The target is a DUF6894 family protein from Hyphomicrobiales.

Target sequence: MSRYFFNMVDGISISDPEGREFAGDLDGLRVEAIKDARQLISDAARSGSDISDRRFEICDEQGRLVLIVNFTEALDPEPQRPAVAAVHRR

Starting nanobody, numbered sequentially along the chain: QVQLQESGGGLVQAGGSLRLSCAASGSIGRIYSWGWYRQAPGKQRELVAHSREGEPPYYADSVKGRFTISRDNAKNTVYLQMNSLKPEDTAVYYCNAKLVDDSGFVSEYWGQGTQVTVSS

A model of the two together, with the target as the first chain:
């Protein structure tokens, strides 16, 4: 169980001051971030705005950047869990 | 694996200039951000400048207008041009790189550091 901060970038950085606790691995965190981005895109579209050029910069409790999620990834018709390779993962 | 190697440090008189370089080697994917940090004796390491993909550079207030970060993507190298140097700029300068893979996962790497000494 760790706390992650979903900072949003849209030319300027909008910090997530409270963060959220998450018990899964980074792949699960990515799925959560994509779901959140999709909801934000949907909400903005209902208000006549296109925010698909934004991204999340997700930091851990030590302030380390661990995950980048571009909002364009939430427009993919089939969100994907990439095949795990020996990439630098926790 | 990725290694970062700094160069260009040294002794310089106040008002002078130095240019630091940091080259990445190894299994380099996509570099999301470059950063320069410094640590003076008895002080905590502080961010000096960073360059993130698609954004203007960031500079700490203490160096803004005097230092310029730049990069050469073809050489996987970042630079720090340091002008109008002051004795308070004396520190070990460290290069940092954050790499991002196709899934958005970030890996962080640090160089060994290079000494910059600014004398009166």
């Amino acid at each position: 169980m760790s706390r992650y901060f979903f900072n949003m970038v849209d030319g300027i950085s909008i910090s997530d001051p409270e963060g959220r606790e998450f018990a899964g691995d980074l792949d699960g965190l990515r799925v959560e971030a994509i779901k959140d981005a999709r909801q934000l895109i949907s909400d903005a579209a209902r208000s006549g705005s296109d925010i698909s050029d934004r991204r999340f910069e997700i930091c851990d409790e030590q302030g380390r950047l661990v995950l980048i999620v571009n909002f364009t990834e939430a427009l993919d018709p089939e969100p994907q869990r990439p095949a795990v390779a020996a990439v630098h993962r926790r | 694996q990725v290694q970062l190697q700094e160069s260009g440090g040294g002794l310089v008189q106040a008002g002078g200039s130095l240019r630091l370089s940091c080259a990445a080697s190894g299994s380099i994917g996509r570099i999301y951000s470059w950063g320069w940090y410094r640590q003076a004796p008895g002080k905590q390491r502080e961010l000096v400048a960073h360059s993130r993909e698609g954004e203007p550079p960031y500079y700490a207030d203490s160096v803004k207008g005097r230092f310029t970060i730049s990069r050469d993507n073809a050489k996987n190298t970042v630079y720090l041009q340091m002008n109008s140097l002051k004795p308070e700029d004396t520190a070990v300068y460290y290069c940092n790189a954050k790499l991002v893979d196709d899934s958005g996962f970030v890996s962080e790497y640090w160089g060994q550091g290079t000494q910059v000494t600014v004398s009166s």

All structures and changes in binding described here are computed predictions, not experimental observations.

The first mutant pairs Tyr32Ile with Phe105Asn, and predicted binding is much weaker. The nanobody's Tyr32, in CDR1, hydrogen-bonds to the target's Arg55 and Glu57 while resting against Leu65 and Ile68. Phe105, in CDR3, lies against target Leu26, Asp27 and Leu67. Isoleucine has no hydroxyl and asparagine offers little hydrophobic surface, so either could be costly. The model cannot place this mutant reliably, and the starting design remains the running best.

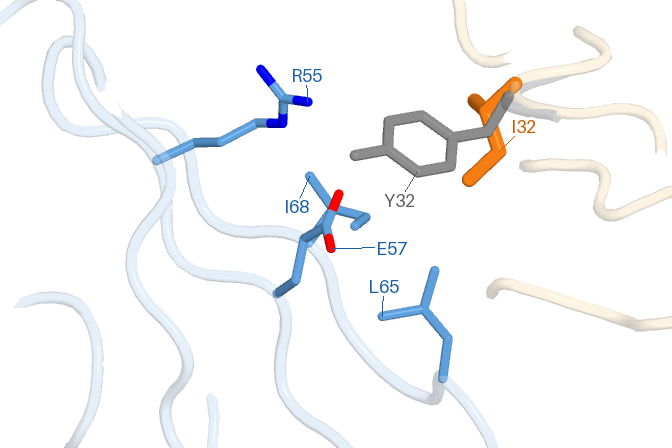
Tyr32Ile overlaid on the earlier design's pose, with the old side chain in gray, the new one in orange, and target Arg55, Glu57, Leu65 and Ile68 in blue. Here and below, any dashes link polar atoms that lie close in one sampled model; the text counts only contacts that most of the models share.

Tyr32His with Phe105Trp is strongly disfavored by the calculation. Both positions stay aromatic, yet no dependable binding geometry emerges. Histidine has a shorter reach than tyrosine and tryptophan is bulkier than phenylalanine, so shape may matter at one or both sites.

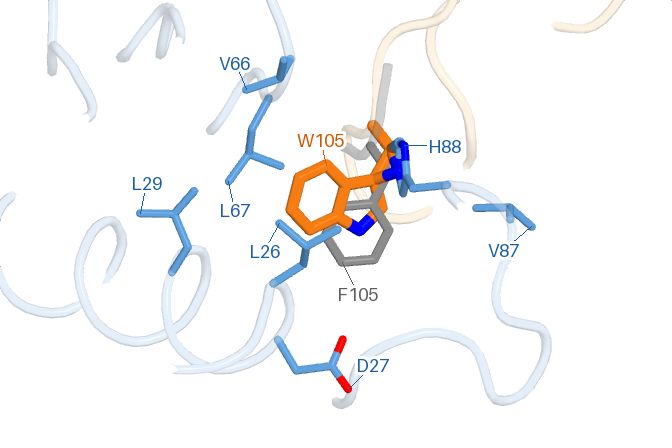
Phe105Trp with nearby target residues, including Leu26, Asp27 and Leu67.

Combining Ser103Thr and Phe105Pro is predicted to destabilize the complex severely. The backbone of CDR3's Ser103 hydrogen-bonds to target Arg30, something threonine could in principle preserve. Proline looks more disruptive, since it removes the aromatic ring and constrains the backbone beside Gly104 and Val106, whose main chains pair with the target's Ile68 and Val66. The mutant's placement is too uncertain to confirm this.

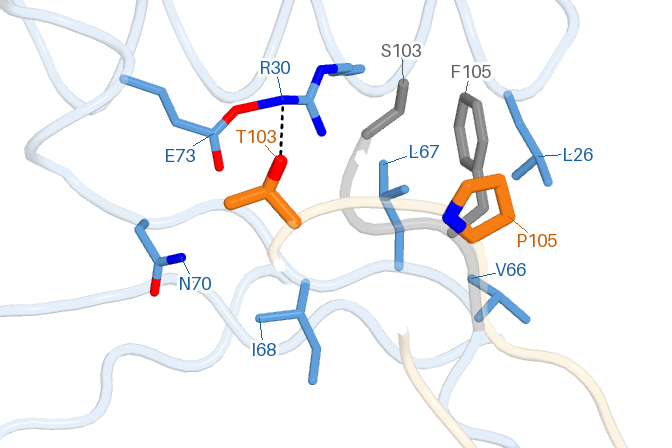
Phe105Pro and Ser103Thr near target Leu26, Arg30, Val66, Leu67 and Ile68.

With Glu53Asp and Ser103Leu, predicted affinity increases. Leu103 keeps the backbone hydrogen bond to target Arg30 and adds side-chain contact with Arg30 and Pro82, while Phe105 now reaches Arg30 too. Arginine has a hydrocarbon stem that a leucine can cover, which plausibly explains the gain. In CDR2, Glu53 only grazed target Arg55, and Asp53 makes no consistent contact. Both swaps enter the running best.

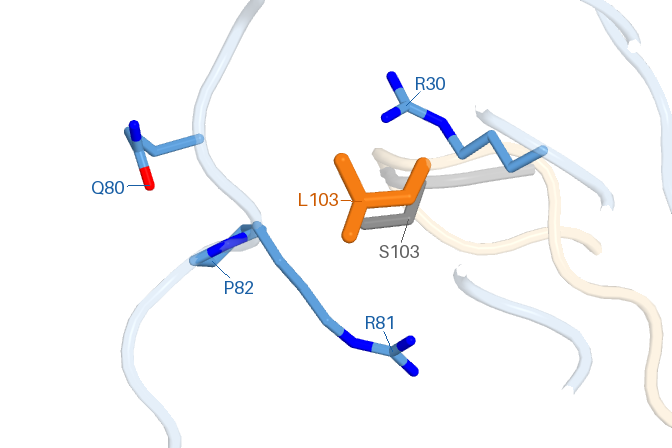
Ser103Leu beside target Arg30, Gln80, Arg81 and Pro82.

Next come Tyr32Ser and Val106Ala, and predicted affinity decreases sharply. Val106 sits against the target's Leu65, Val66, Leu67 and Ile68, a hydrophobic stretch that Tyr32 also touches. Alanine could keep the backbone pairing but would cover less of that surface, and serine retains a hydroxyl without tyrosine's ring or reach. The model finds no convincing arrangement for this mutant.

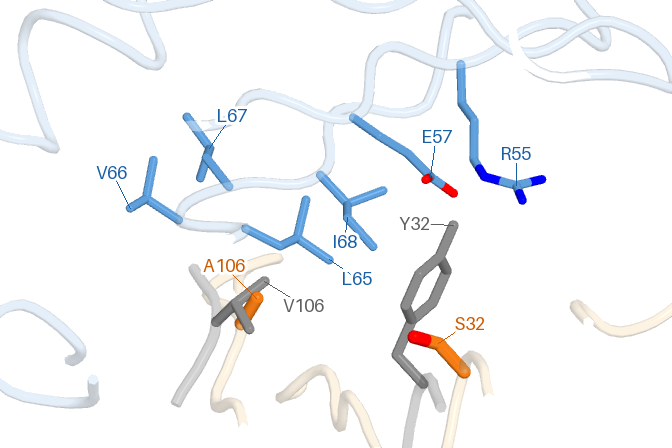
Val106Ala and Tyr32Ser with target Arg55, Glu57 and Leu65 through Ile68.

For Tyr32Leu plus Asp53Asn, predicted binding is weaker. Leu32 still touches target Ile68, but it loses the hydrogen bonds to Arg55 and Glu57 and the contact with Leu65. CDR3 loosens as well: Lys98, Val100 and Val106 lose touch with target Leu65, Ile68 and Leu67, respectively. Position 53 has no lasting contact before or after, so the missing tyrosine is the likelier cause.

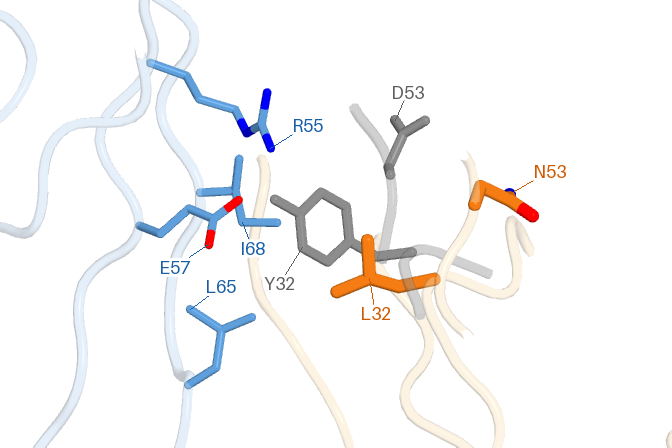
Tyr32Leu and Asp53Asn, shown with target Arg55, Glu57, Leu65 and Ile68.

The calculation disfavors Leu103Glu together with Phe105Glu. Glu103 holds the backbone bond to target Arg30 but gives up leucine's packing against Arg30 and Pro82. Glu105 keeps only Leu26 of the ring's former partners and brings a negative charge close to the target's Asp27. Acids might seem a natural match for Arg30, but neither forms a salt bridge, and this patch appears to prefer nonpolar cover.

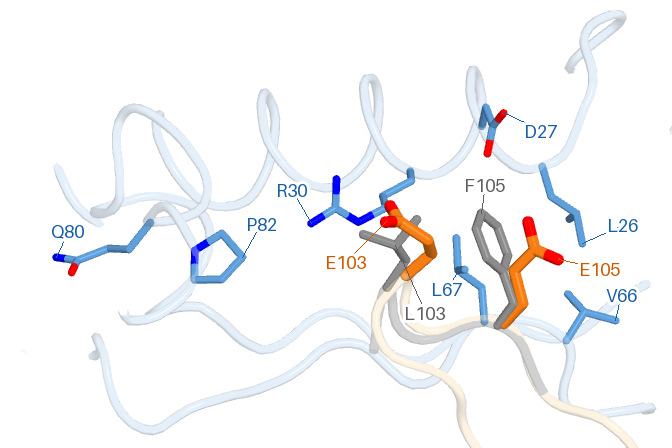
Phe105Glu and Leu103Glu near target Leu26, Asp27, Arg30, Leu67 and Pro82.

Glu55Lys and Gly104Ile together are predicted to destabilize the complex greatly. In the running best, the nanobody's Glu55 in CDR2 sits near the like-charged Glu57 of the target. Lysine would remove that repulsion, though it might meet another from target Arg55. Gly104 bonds backbone to backbone with target Ile68, where a branched side chain may not fit. With no trustworthy structure, the two effects cannot be separated.

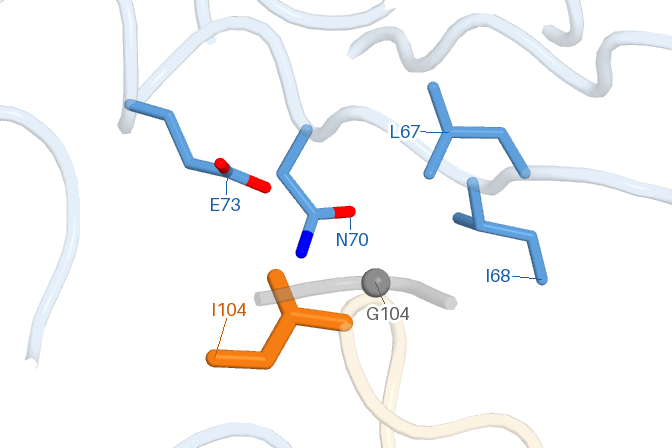
Gly104Ile beside target Leu67, Ile68, Asn70 and Glu73.

Predicted binding is far weaker for Tyr32Arg with Phe105Met, and the model cannot settle on a way to dock it. Arginine could in principle pair with target Glu57, but it would also approach the positive Arg55. Methionine stays hydrophobic but lacks the flat ring that spanned target Leu26, Asp27, Arg30 and Leu67.

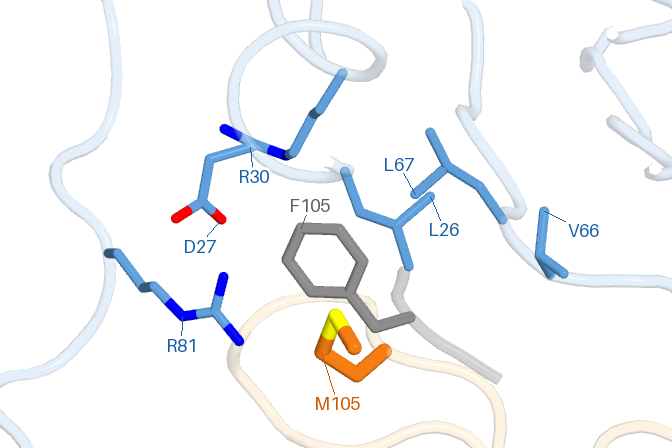
Phe105Met overlaid on the earlier design's pose, near target Leu26, Asp27, Arg30 and Leu67.

Trp34Met with Asp53Glu leaves predicted affinity essentially unchanged. Neither tryptophan nor methionine at CDR1 position 34 engages the target consistently, and the restored Glu53 just brushes target Arg55. Since undoing Glu53Asp seems to cost little, Leu103 probably supplied the earlier gain, although Met34 keeps this from being a clean test. The running best stays as it is.

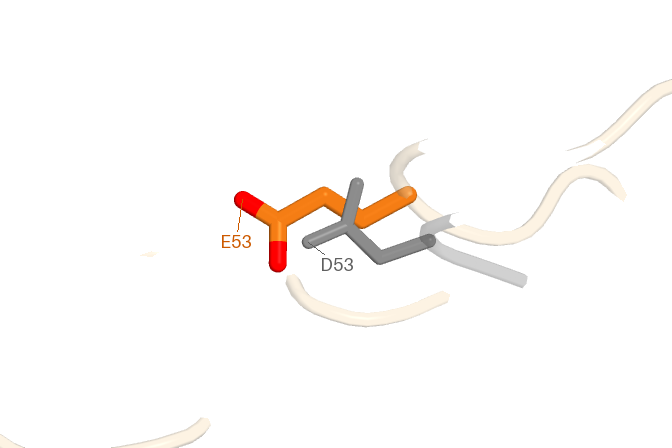
Asp53Glu, with no target residue close enough to be drawn.

The CDR2 swaps Glu55Val and Pro56Ser are predicted to stabilize the complex. Valine removes the negative charge near target Glu57 and nestles against target Val9. The nanobody's Arg52 also gains closer packing with Glu57, its salt-bridge partner. Trading a repulsion for a hydrophobic contact is a plausible source of the improvement. Position 56 stays clear of the target, although losing proline could relax the loop. This mutant becomes the running best.

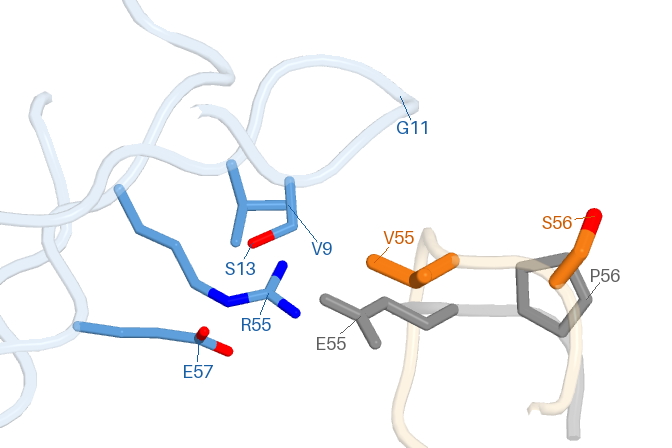
Glu55Val and Pro56Ser near target Val9, Gly11, Ser13, Arg55 and Glu57.

When Val100Gly is combined with Phe105Trp, predicted affinity decreases steeply. Glycine removes the side chain that lay against target Ile68 and makes CDR3 more flexible. No reliable complex emerges, just as with the earlier Trp105 mutant. That casts suspicion on the larger ring, but tryptophan has a companion swap both times.

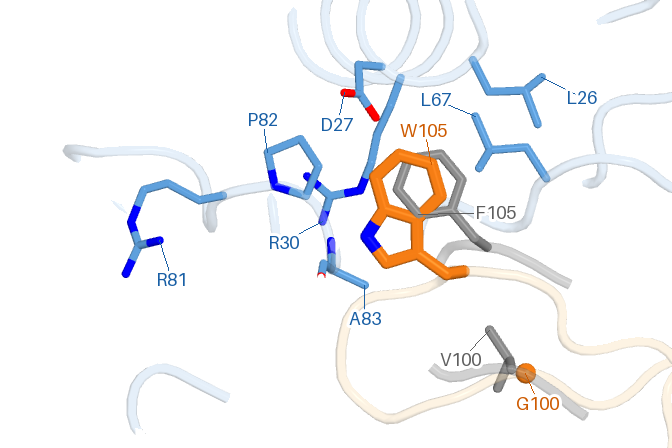
Phe105Trp and Val100Gly, with target residues including Leu26, Asp27, Arg30 and Leu67.

Arg52Ser plus Gly54Leu, both in CDR2, is heavily disfavored by the calculation. Serine gives up the salt bridge and packing with target Glu57. Leu54 does settle against target Val9 and Arg55, where glycine only skimmed Val9 and Gly11, but the running best's hydrogen bond from the Asp53 backbone to Arg55 disappears. The new hydrophobic contacts apparently cannot make up for the lost polar ones.

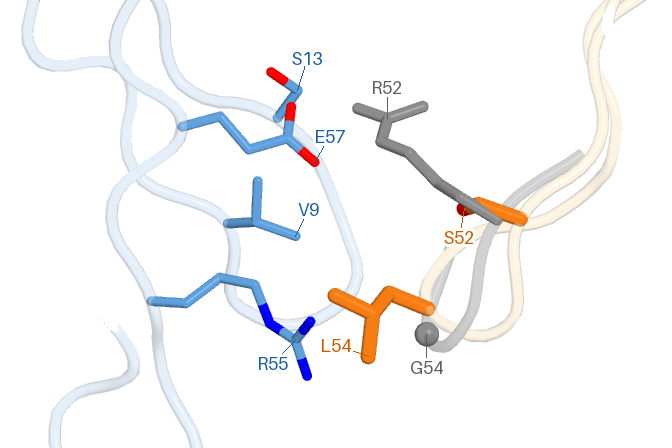
Arg52Ser and Gly54Leu with target Val9, Ser13, Arg55 and Glu57.

With Asp53His and Gly104Arg, predicted binding is much weaker, and the nanobody's position is uncertain. Both original residues hydrogen-bond through their backbones, Asp53 to target Arg55 and Gly104 to target Ile68. Isoleucine and arginine at 104 have now each accompanied a large loss despite very different chemistry. That suggests a shortage of room, though neither was tried alone.

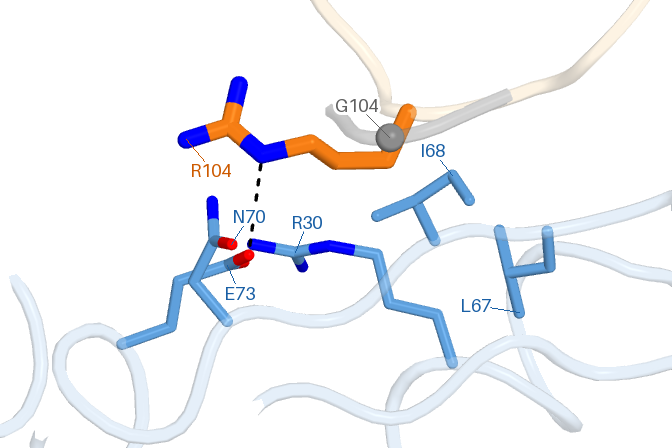
Gly104Arg near target Arg30, Leu67, Ile68, Asn70 and Glu73.

Pro57Thr with Val100Leu is favored by the calculation. The nanobody's position 57, in CDR2, makes no persistent contact either way, and Leu100 rests on target Ile68 as valine did. The differences appear elsewhere in CDR3: Asp101 gains a salt bridge with target Arg89, and Phe105 also meets Arg89, while Phe105 loses target Asp27 and Val106 loses Ile68. The longer leucine may reseat the loop, but the contacts do not show which swap is responsible. Both are carried into the running best.

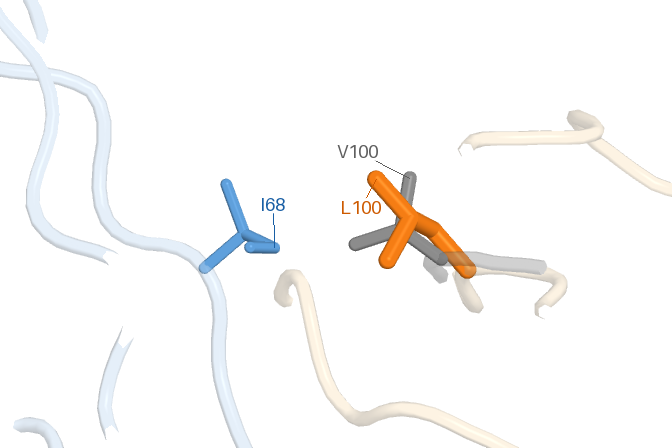
Val100Leu beside target Ile68.

Gly54Ser with Lys98Tyr is predicted to destabilize the complex. Ser54 only skims the target, much as glycine did, and Tyr98 in CDR3 touches target Leu65, as lysine did. These local contacts explain little, but the salt bridge between the nanobody's Asp101 and target Arg89 is lost, which may account for the decline.

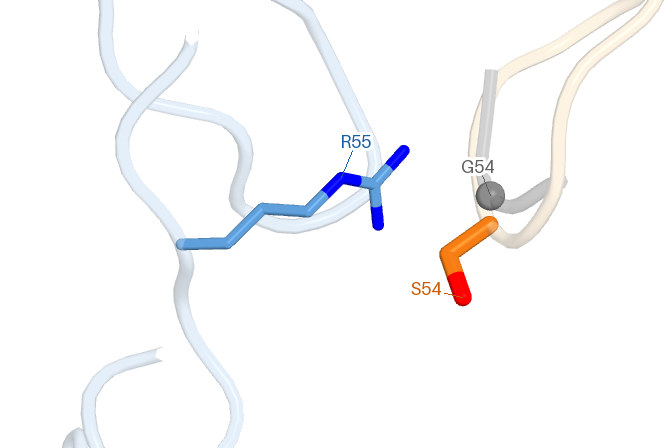
Gly54Ser beside target Arg55.

The best design overall is the Pro57Thr and Val100Leu mutant, which also carries Glu53Asp, Glu55Val, Pro56Ser and Ser103Leu. Its predicted binding is much stronger than the starting nanobody's, and its interface is modelled with confidence.

Final sequence: QVQLQESGGGLVQAGGSLRLSCAASGSIGRIYSWGWYRQAPGKQRELVAHSRDGVSTYYADSVKGRFTISRDNAKNTVYLQMNSLKPEDTAVYYCNAKLLDDLGFVSEYWGQGTQVTVSS

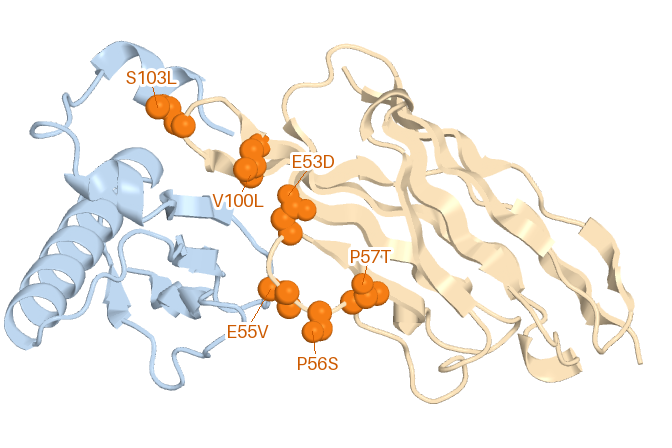
The whole final complex, with the target in pale blue, the nanobody in pale orange and side chains that differ from the start as orange spheres.

Against this target, the predictions favor a CDR3 that pairs its backbone with the strand from Val66 to Ile68 and covers the surrounding surface with hydrophobic side chains. That means glycine at nanobody position 104, valine at 106, and phenylalanine at 105 against target Leu26, Arg30, Leu67 and Arg89. Leucine suits position 100, over target Ile68, and position 103, along Arg30. Asp101 adds a salt bridge to target Arg89, and Lys98 lies against Leu65.

Around the target's Arg55 and Glu57, the predictions favor specific polar partners. Tyrosine at nanobody position 32 hydrogen-bonds to both while covering Leu65 and Ile68, Arg52 pairs with Glu57, and the backbone at 53 bonds to Arg55. Beside them, a small hydrophobic residue at nanobody position 55 suits target Val9.

The calculations argue against replacing Tyr32, Arg52 or Phe105, adding side chains at Gly54 or Gly104, shrinking the hydrophobic residues at 100 and 106, and placing acids close to the target's Asp27 or Glu57 at nanobody positions 105 and 55. Because every mutant carries paired swaps, these single-position preferences are inferences, best supported where several mutants agree.